Sequence changes in a minibinder against a bacterial porin

Target, a bacterial porin: MTRLLAFIALATGLAASPALGQTSTGAHSVQSGGGSQTHGERPHLLWPRGDWAFSMGAGTDNRSKDASKSLGDPYVSASADWEGEGGLFYAGAGAETIDAGGSDLQLEAFIGMQPELAGFDLDLSVTRQWRIDADPGADADNWEITANVSRSIGKASGRLQFQTSPDGAGATGRWTWVEARLGWTFTDRLKGTAAIGRREQQDSVDYTGWNAGVTWSMSRHLDLDLRWYDTNADPGASEAQYGSALVAAVNYAF

Starting binder, a 63-residue minibinder: MSRRVRQYLKLKRALKEAKKNGDPDYIEELYSASGSGSSDDEEIRAMARLYTREELQELMESV

Computed backbone of the complex, before any changes:
Amino acid sequence: MTRLLAFIALATGLAASPALGQTSTGAHSVQSGGGSQTHGERPHLLWPRGDWAFSMGAGTDNRSKDASKSLGDPYVSASADWEGEGGLFYAGAGAETIDAGGSDLQLEAFIGMQPELAGFDLDLSVTRQWRIDADPGADADNWEITANVSRSIGKASGRLQFQTSPDGAGATGRWTWVEARLGWTFTDRLKGTAAIGRREQQDSVDYTGWNAGVTWSMSRHLDLDLRWYDTNADPGASEAQYGSALVAAVNYAF
Amino acid sequence: MSRRVRQYLKLKRALKEAKKNGDPDYIEELYSASGSGSSDDEEIRAMARLYTREELQELMESV
Repeated sequence: MTRLLAFIALATGLAASPALGQTSTGAHSVQSGGGSQTHGERPHLLWPRGDWAFSMGAGTDNRSKDASKSLGDPYVSASADWEGEGGLFYAGAGAETIDAGGSDLQLEAFIGMQPELAGFDLDLSVTRQWRIDADPGADADNWEITANVSRSIGKASGRLQFQTSPDGAGATGRWTWVEARLGWTFTDRLKGTAAIGRREQQDSVDYTGWNAGVTWSMSRHLDLDLRWYDTNADPGASEAQYGSALVAAVNYAF
Repeated sequence: MSRRVRQYLKLKRALKEAKKNGDPDYIEELYSASGSGSSDDEEIRAMARLYTREELQELMESV
């Protein structure tokens, strides 16, 4: 809890800082671009060109790949994201509360690229995750590789997602995830989506998961999501982790 | 990167490009009814319609 609050405060401070925001966008401060001697210091040289965005979230259950990372408990999260000039490259960091392997806090950092090819949106990324203060032997860190292919036509959208890790958190060993998602945009403020995915793991239960729900864009900053999740994991597996749940979540971005 | 963050960054990038190119009609083009354009175009228009024209102008000036 304390470390997440510190991360949220840092992300909020970055977003509230006019100098960082101006440096990120660069347009008006760089109007004085002929002023390379401005102040003798170049703090904007420590910040790559591009744009920043930040978010904070909360929900009633922290679901990832349809299974709970919080054993069905509520969670909070925060992120800071950067997108390079032109939008091809991006990087970011985040934190979320969990309940796994003795840890209550997961941090992550990622880099990626998102080109468009032949009308499809591609997204390729690498993520490093850390579970803070995990129990000995719980394997506190993980690498993930993600590939997405997506496209929208009118009100309809689709995404195929592939993920893999050579060494999964929670002592799962190597794992893979494949997911198909379909969506429908009812209005500018209301979108429904449903997805189904398969997780296969070297040292833990394999399962199929699915979810369906709606997202309300309540304002330019605020989304509300209501989503039903379920999996077919073996009944002997943790019900809190793999059982069905109706999850409400909010996300505030700025 | 969450979906809202992606949408916001896409909108900022589009506004920055329009500002650089001196496109006086870009904000009005965002408000036009969407066709069967690329998924980026549809996301940008949907995000932009959550703003007022004045808010979009302010955002364009800030980028």

The site lay mostly on the porin's strands, with some adjoining loops. Binder helix 1 ran from target Asp223 and Phe254 across Ala53 to the acidic Asp51, Glu83 and Glu85. Helix 3 reached target Ser152 and Asp188, and residues from there into helix 4 gathered around target Arg220. All structures and outcomes here were computed, and none rests on a binding measurement. Each mutant was compared with the parent sequence, meaning the best design up to that point.

1. A46Q/M47F/Y51L was predicted to leave binding about unchanged. In helix 3, Gln46 only grazed target Thr185 and Asp188. Phe47 lay against target Arg220 more fully than methionine had, and Leu51, in the following loop, took over the tyrosine's contact with that arginine. The parent sequence was kept.

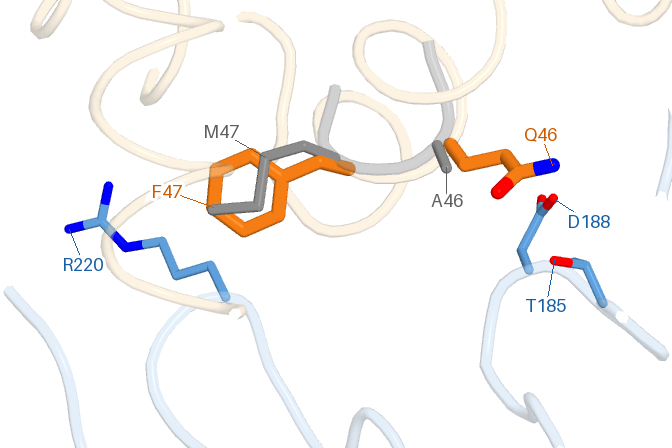
A46Q and M47F near target Thr185, Asp188 and Arg220, with old side chains in gray, new ones in orange and target residues in blue. Here and below, any dashes link polar atoms that lie close in one sampled model; a bond that most other predictions lack is treated as absent in the text.

2. Y8M was computed to be neutral and was not kept. Tyr8 in helix 1 had rested on target Ala53 and Phe254. Methionine held on to Phe254 and otherwise turned to His221 and Ala253, so a flexible hydrophobic chain apparently could stand in for the ring.

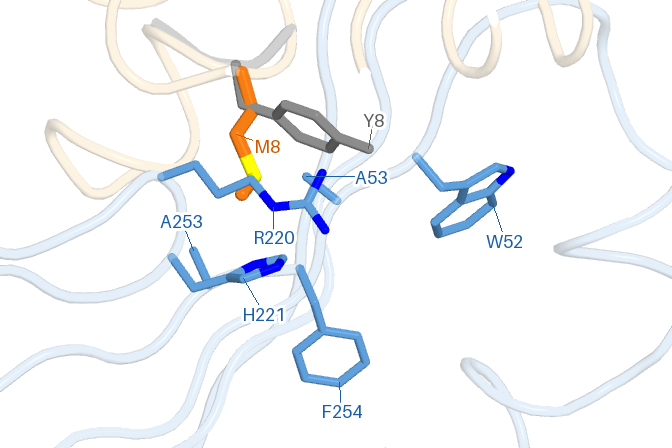
Y8M among target Ala53, His221, Ala253 and Phe254.

3. R4M/E55K was predicted to impair binding and was dropped. Arg4 in helix 1 had formed a salt bridge with target Asp223 and hydrogen bonds to Ser217 and the backbone of Ser219 and Arg220. Methionine offered only packing. In helix 4, Lys55 put a positive charge beside target Arg220, where glutamate had made a salt bridge. The pose shifted, and either change could have been responsible.

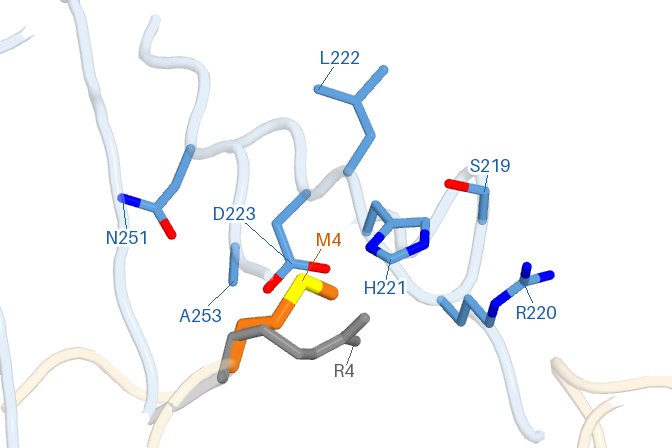
R4M beside target Arg220, His221, Leu222, Asp223 and Ala253.

4. For Y51F, the prediction was no real change in binding. Phenylalanine leaned on target Arg220 as tyrosine had, suggesting that the hydroxyl of this loop residue added little. The parent sequence stayed.

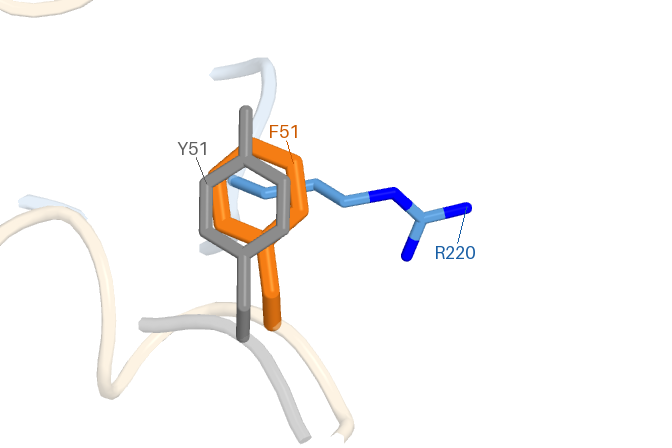
Y51F next to target Arg220.

5. R4A/S38V/E55S was computed to be strongly unfavorable and was discarded. Ala4 could not reproduce the arginine's polar network, and Ser55 lost the salt bridge to target Arg220. Loop residue 38, which had only brushed target Glu116, made no lasting contact as valine. The pose moved again. The lost charge pairs were the likeliest cause, though their shares could not be separated.

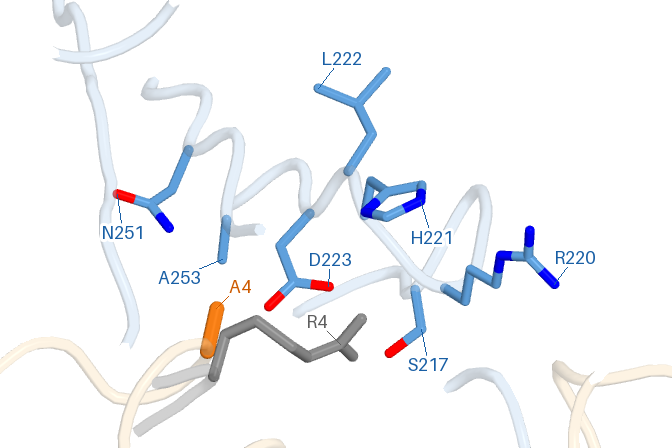
R4A near target Ser217, Asp223, Asn251 and Ala253.

6. R6K made no appreciable difference to predicted binding and was not adopted. Lysine preserved the salt bridge from helix 1 to target Asp123, so either basic side chain seemed to serve.

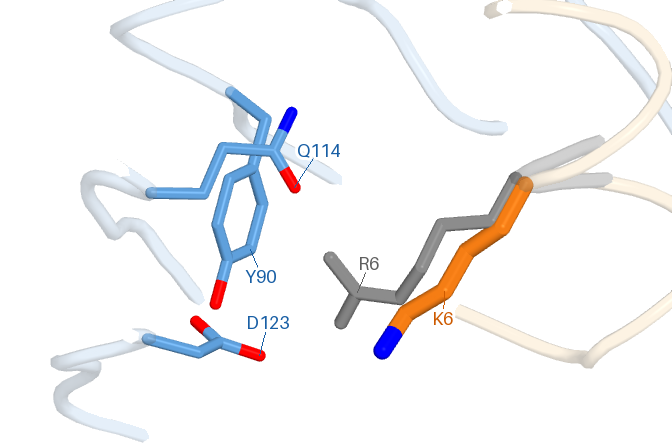
R6K with target Tyr90, Gln114 and Asp123.

7. K16R was predicted to improve binding, and this mutant became the parent sequence. Lys16 in helix 1 had paired with target Asp51 and Glu85. Arginine gave up Glu85, kept Asp51 and added a hydrogen bond to the backbone of Gly50. Its broad guanidinium group can engage a carboxylate and a backbone carbonyl together, which may explain the gain.

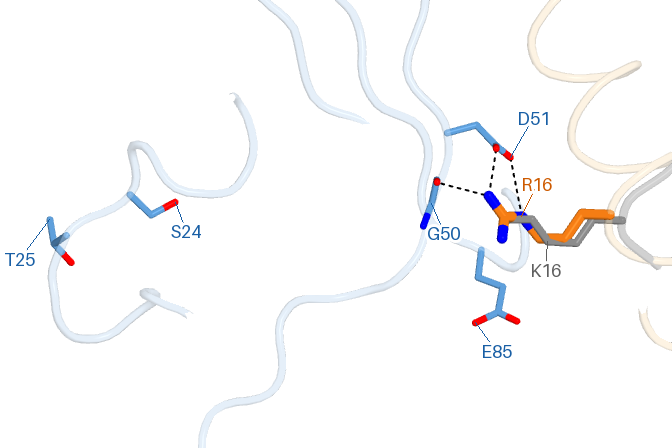
K16R near target Gly50, Asp51 and Glu85.

8. S2I was computed to be unfavorable and was rejected. Ser2, in the N-terminal loop, had scarcely reached target Asn251, whereas isoleucine settled against Lys191. Meanwhile binder Met1 left target Asp81 and Tyr90, and binder Arg3 lost a salt bridge to Asp223. The bulkier residue probably disturbed its neighbors more than its own contact was worth.

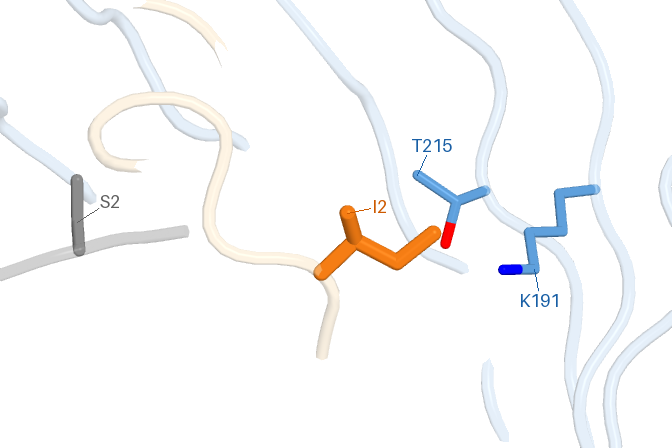
S2I near target Lys191 and Thr215, with the old binder laid onto the new pose.

9. R4E/L9P/K12M was predicted to impair binding severely and was not kept. The binder took a different pose, with Glu4 pairing with target Arg159 and Arg181, away from Asp223. Leu9 had covered target Asp51, Trp52, Ala53 and Glu83, but proline, a poor fit in mid-helix, only skimmed Glu83 and Gln114. Met12 lost the lysine's contacts with Asp51 and Trp52. Any of these helix 1 changes could have contributed.

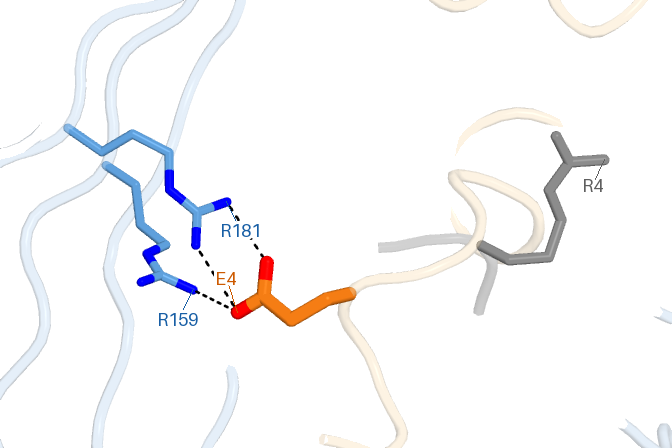
R4E with target Arg159 and Arg181, the old binder laid onto the new pose.

10. S39T/R49Q was computed to be roughly neutral, so the parent sequence stood. In helix 3, Thr39 added hydrogen bonds to the side chain and backbone of target Ser152, while Gln49 lost the arginine's salt bridge to target Asp188. Binder Arg6 also let go of Asp123. Gains and losses may have cancelled.

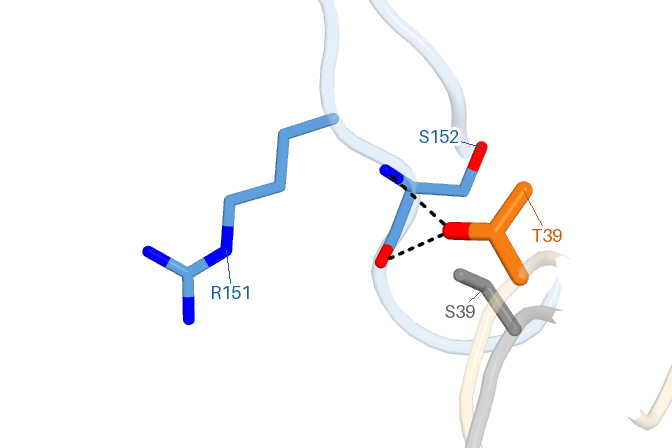
S39T beside target Arg151 and Ser152.

11. E42K/A46Q/M47L was computed to be favorable, and all three helix 3 changes were carried forward. Glu42 had made no steady contact, while lysine came just within reach of target Ser152, Ile153 and Gly154. Gln46 lay against target Asp188 and hydrogen-bonded to its backbone. Leu47, like methionine, only grazed Arg220. No change could be credited alone, and Gln46 had also appeared in the neutral mutant 1.

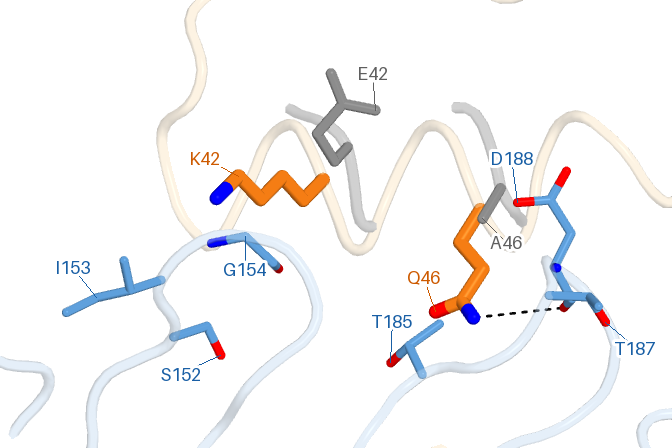
A46Q and E42K near target Ser152, Ile153, Gly154 and Asp188.

12. With L9F/D23N, predicted binding stayed about level, and neither change was kept. Phe9 retained the leucine's contacts and spread onto target Asp81 and Trp82, while loop residue 23 stayed clear of the target. Binder Lys12 traded its hydrogen bond to the Trp52 backbone for a salt bridge with Asp51. There seemed to be room for a ring at position 9, but no evident reward.

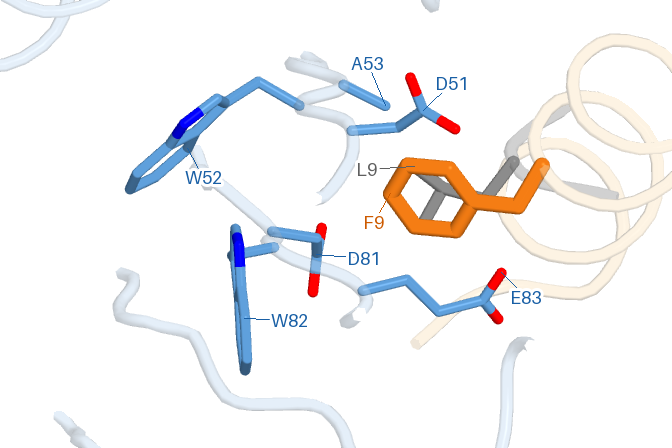
L9F over target Asp51, Trp52, Ala53, Asp81, Trp82 and Glu83.

13. K12A on its own was predicted to impair binding greatly and was discarded. Lys12 had stretched along target Asp51 to hydrogen-bond with the backbone of Trp52. Alanine touched only Gly50, and the pose shifted. A long side chain with a positive, hydrogen-donating tip probably helped hold helix 1 in place on this strand.

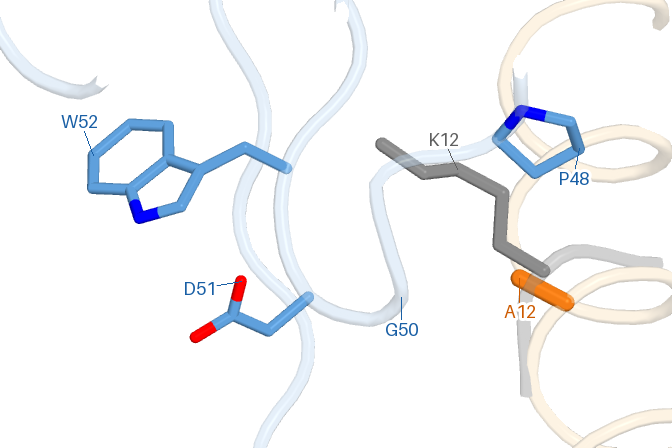
K12A near target Gly50, Asp51 and Trp52.

14. Q46A/Y51M was predicted to improve binding and gave the next parent sequence. Returning to Ala46 removed the contacts with target Asp188, so these were apparently dispensable. Met51 lay against target Arg220 as tyrosine had. Elsewhere, binder Tyr8 moved from Ala53 onto Arg220 and hydrogen-bonded to its backbone, and binder Arg4 regained contact with Ala253. The benefit may have come from this resettling, since the changed residues' own contacts did not explain it.

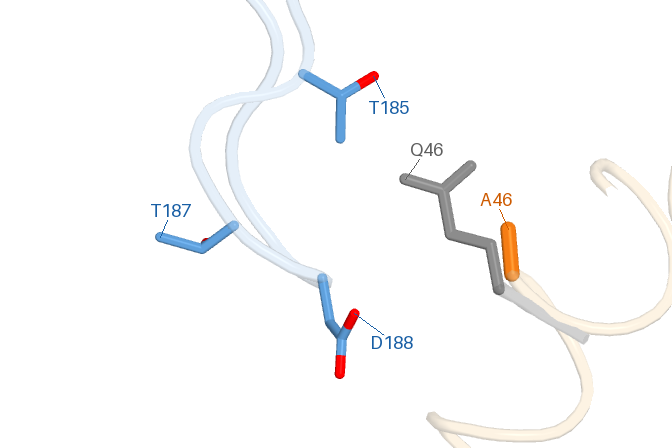
Q46A near target Thr185, Thr187 and Asp188.

15. L50E was computed to be unfavorable and was not retained. Leu50 in helix 3 had nestled among target Arg189, Ser217, Ser219 and Arg220. Glutamate gained a salt bridge to Arg189 and a hydrogen bond to the Arg220 backbone, but lost the packing on the serines, and binder Arg4 lost its own bond to that backbone. Despite the flanking arginines, this spot seemed to prefer a hydrophobic residue, perhaps because a partly buried carboxylate is costly to desolvate.

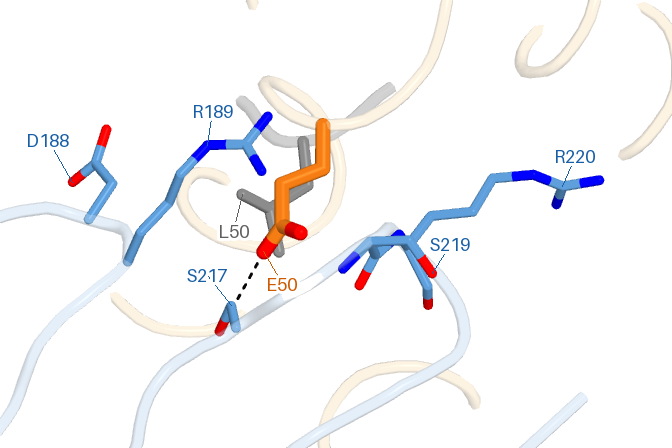
L50E among target Arg189, Ser217, Ser219 and Arg220.

16. R16K/L47M, which restored two starting residues, was predicted to impair binding and was dropped. Lys16 still paired with target Asp51 and Met47 still rested on Arg220, but binder Tyr8 lost its hydrogen bonds to His221 and the Arg220 backbone. The direct contacts explained little. The result agreed with arginine's advantage in mutant 7, though Met47 may have played a part.

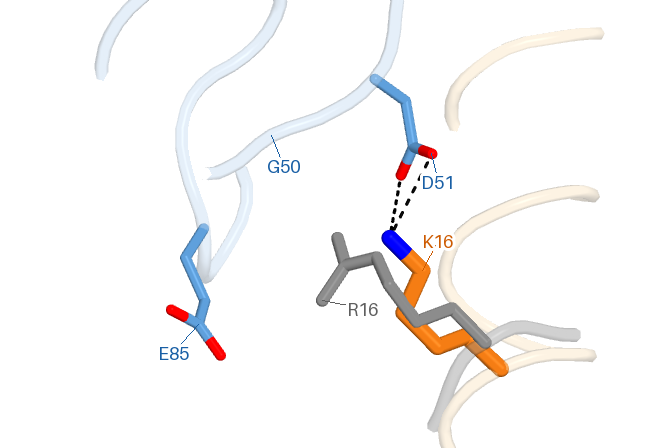
R16K near target Gly50, Asp51 and Glu85.

17. L9M/R16L/L47I was computed to be highly unfavorable, leaving the parent sequence in place. Met9 and Ile47 touched the same target residues as the leucines they replaced. Leu16, however, lost the salt bridge to target Asp51 and found no other partner, and binder Tyr8 came away from Arg220 and His221. The missing charge at position 16 was the most plausible cause, though it was not tested alone.

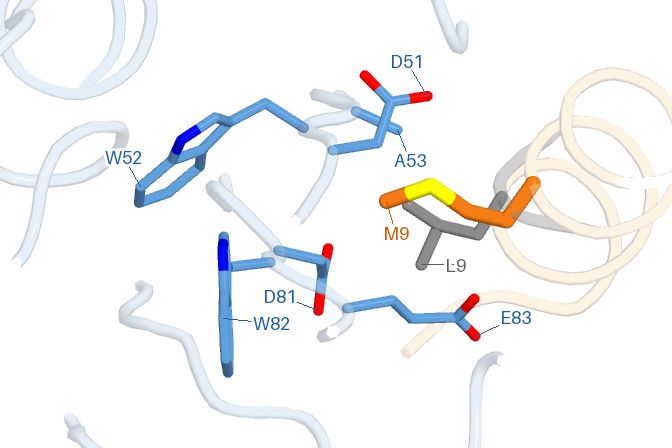
L9M over target Asp51, Trp52, Ala53, Trp82 and Glu83.

18. R4H was predicted to impair binding and was rejected. Histidine kept a hydrogen bond to the target Arg220 backbone and added one to Asn251, but lost the Asp223 salt bridge and the bonds to Ser217 and Ser219. Shorter and mostly uncharged, it seemed unable to replace arginine, even though binder Arg3 picked up Asp223.

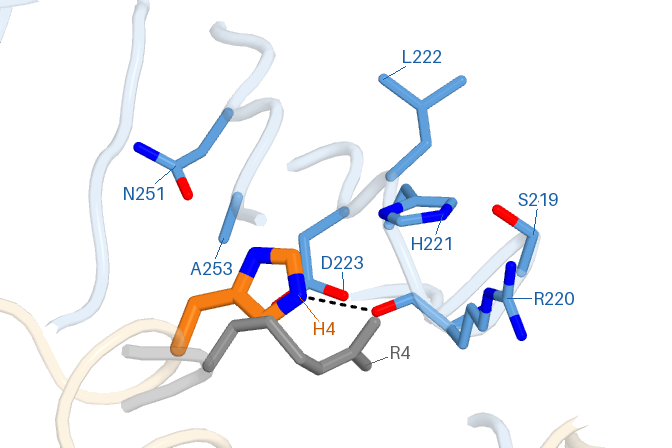
R4H beside target Arg220, His221, Asp223, Asn251 and Ala253.

The best design overall was mutant 14, which differed from the start by K16R/E42K/M47L/Y51M. It was predicted to bind far better than the starting binder, with a confidently modelled interface.

Final sequence: MSRRVRQYLKLKRALREAKKNGDPDYIEELYSASGSGSSDDKEIRALARLMTREELQELMESV

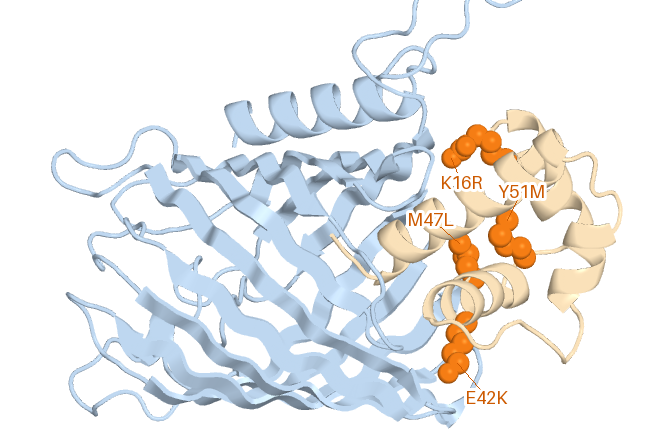
The whole final complex, with the target in pale blue, the binder in pale orange and side chains that differ from the start as orange spheres.

For this porin, the predictions favored long, basic side chains along binder helix 1: arginine at 4 for target Asp223 and the nearby backbone, lysine at 12 for Asp51 and the Trp52 backbone, and arginine over lysine at 16 for Asp51. Between them, positions 8 and 9 suited sizable hydrophobic or aromatic residues, with some latitude in shape.

Around target Arg220, the predictions favored leucine at binder position 50 and nonpolar packing from 47 and 51, which were leucine and methionine in the best design. Glu55 supplied a complementary charge, although it was only ever changed together with Arg4. Lys42 near target Ser152 was part of a favorable combination, while position 46 needed no target contact.

The predictions argued against replacing Arg4, shortening Lys12, putting glutamate at 50 or placing a bulky isoleucine at 2. Proline at 9 and an uncharged residue at 16 also looked risky, on evidence from combined changes. An added contact was often no gain when it came at the expense of existing ones.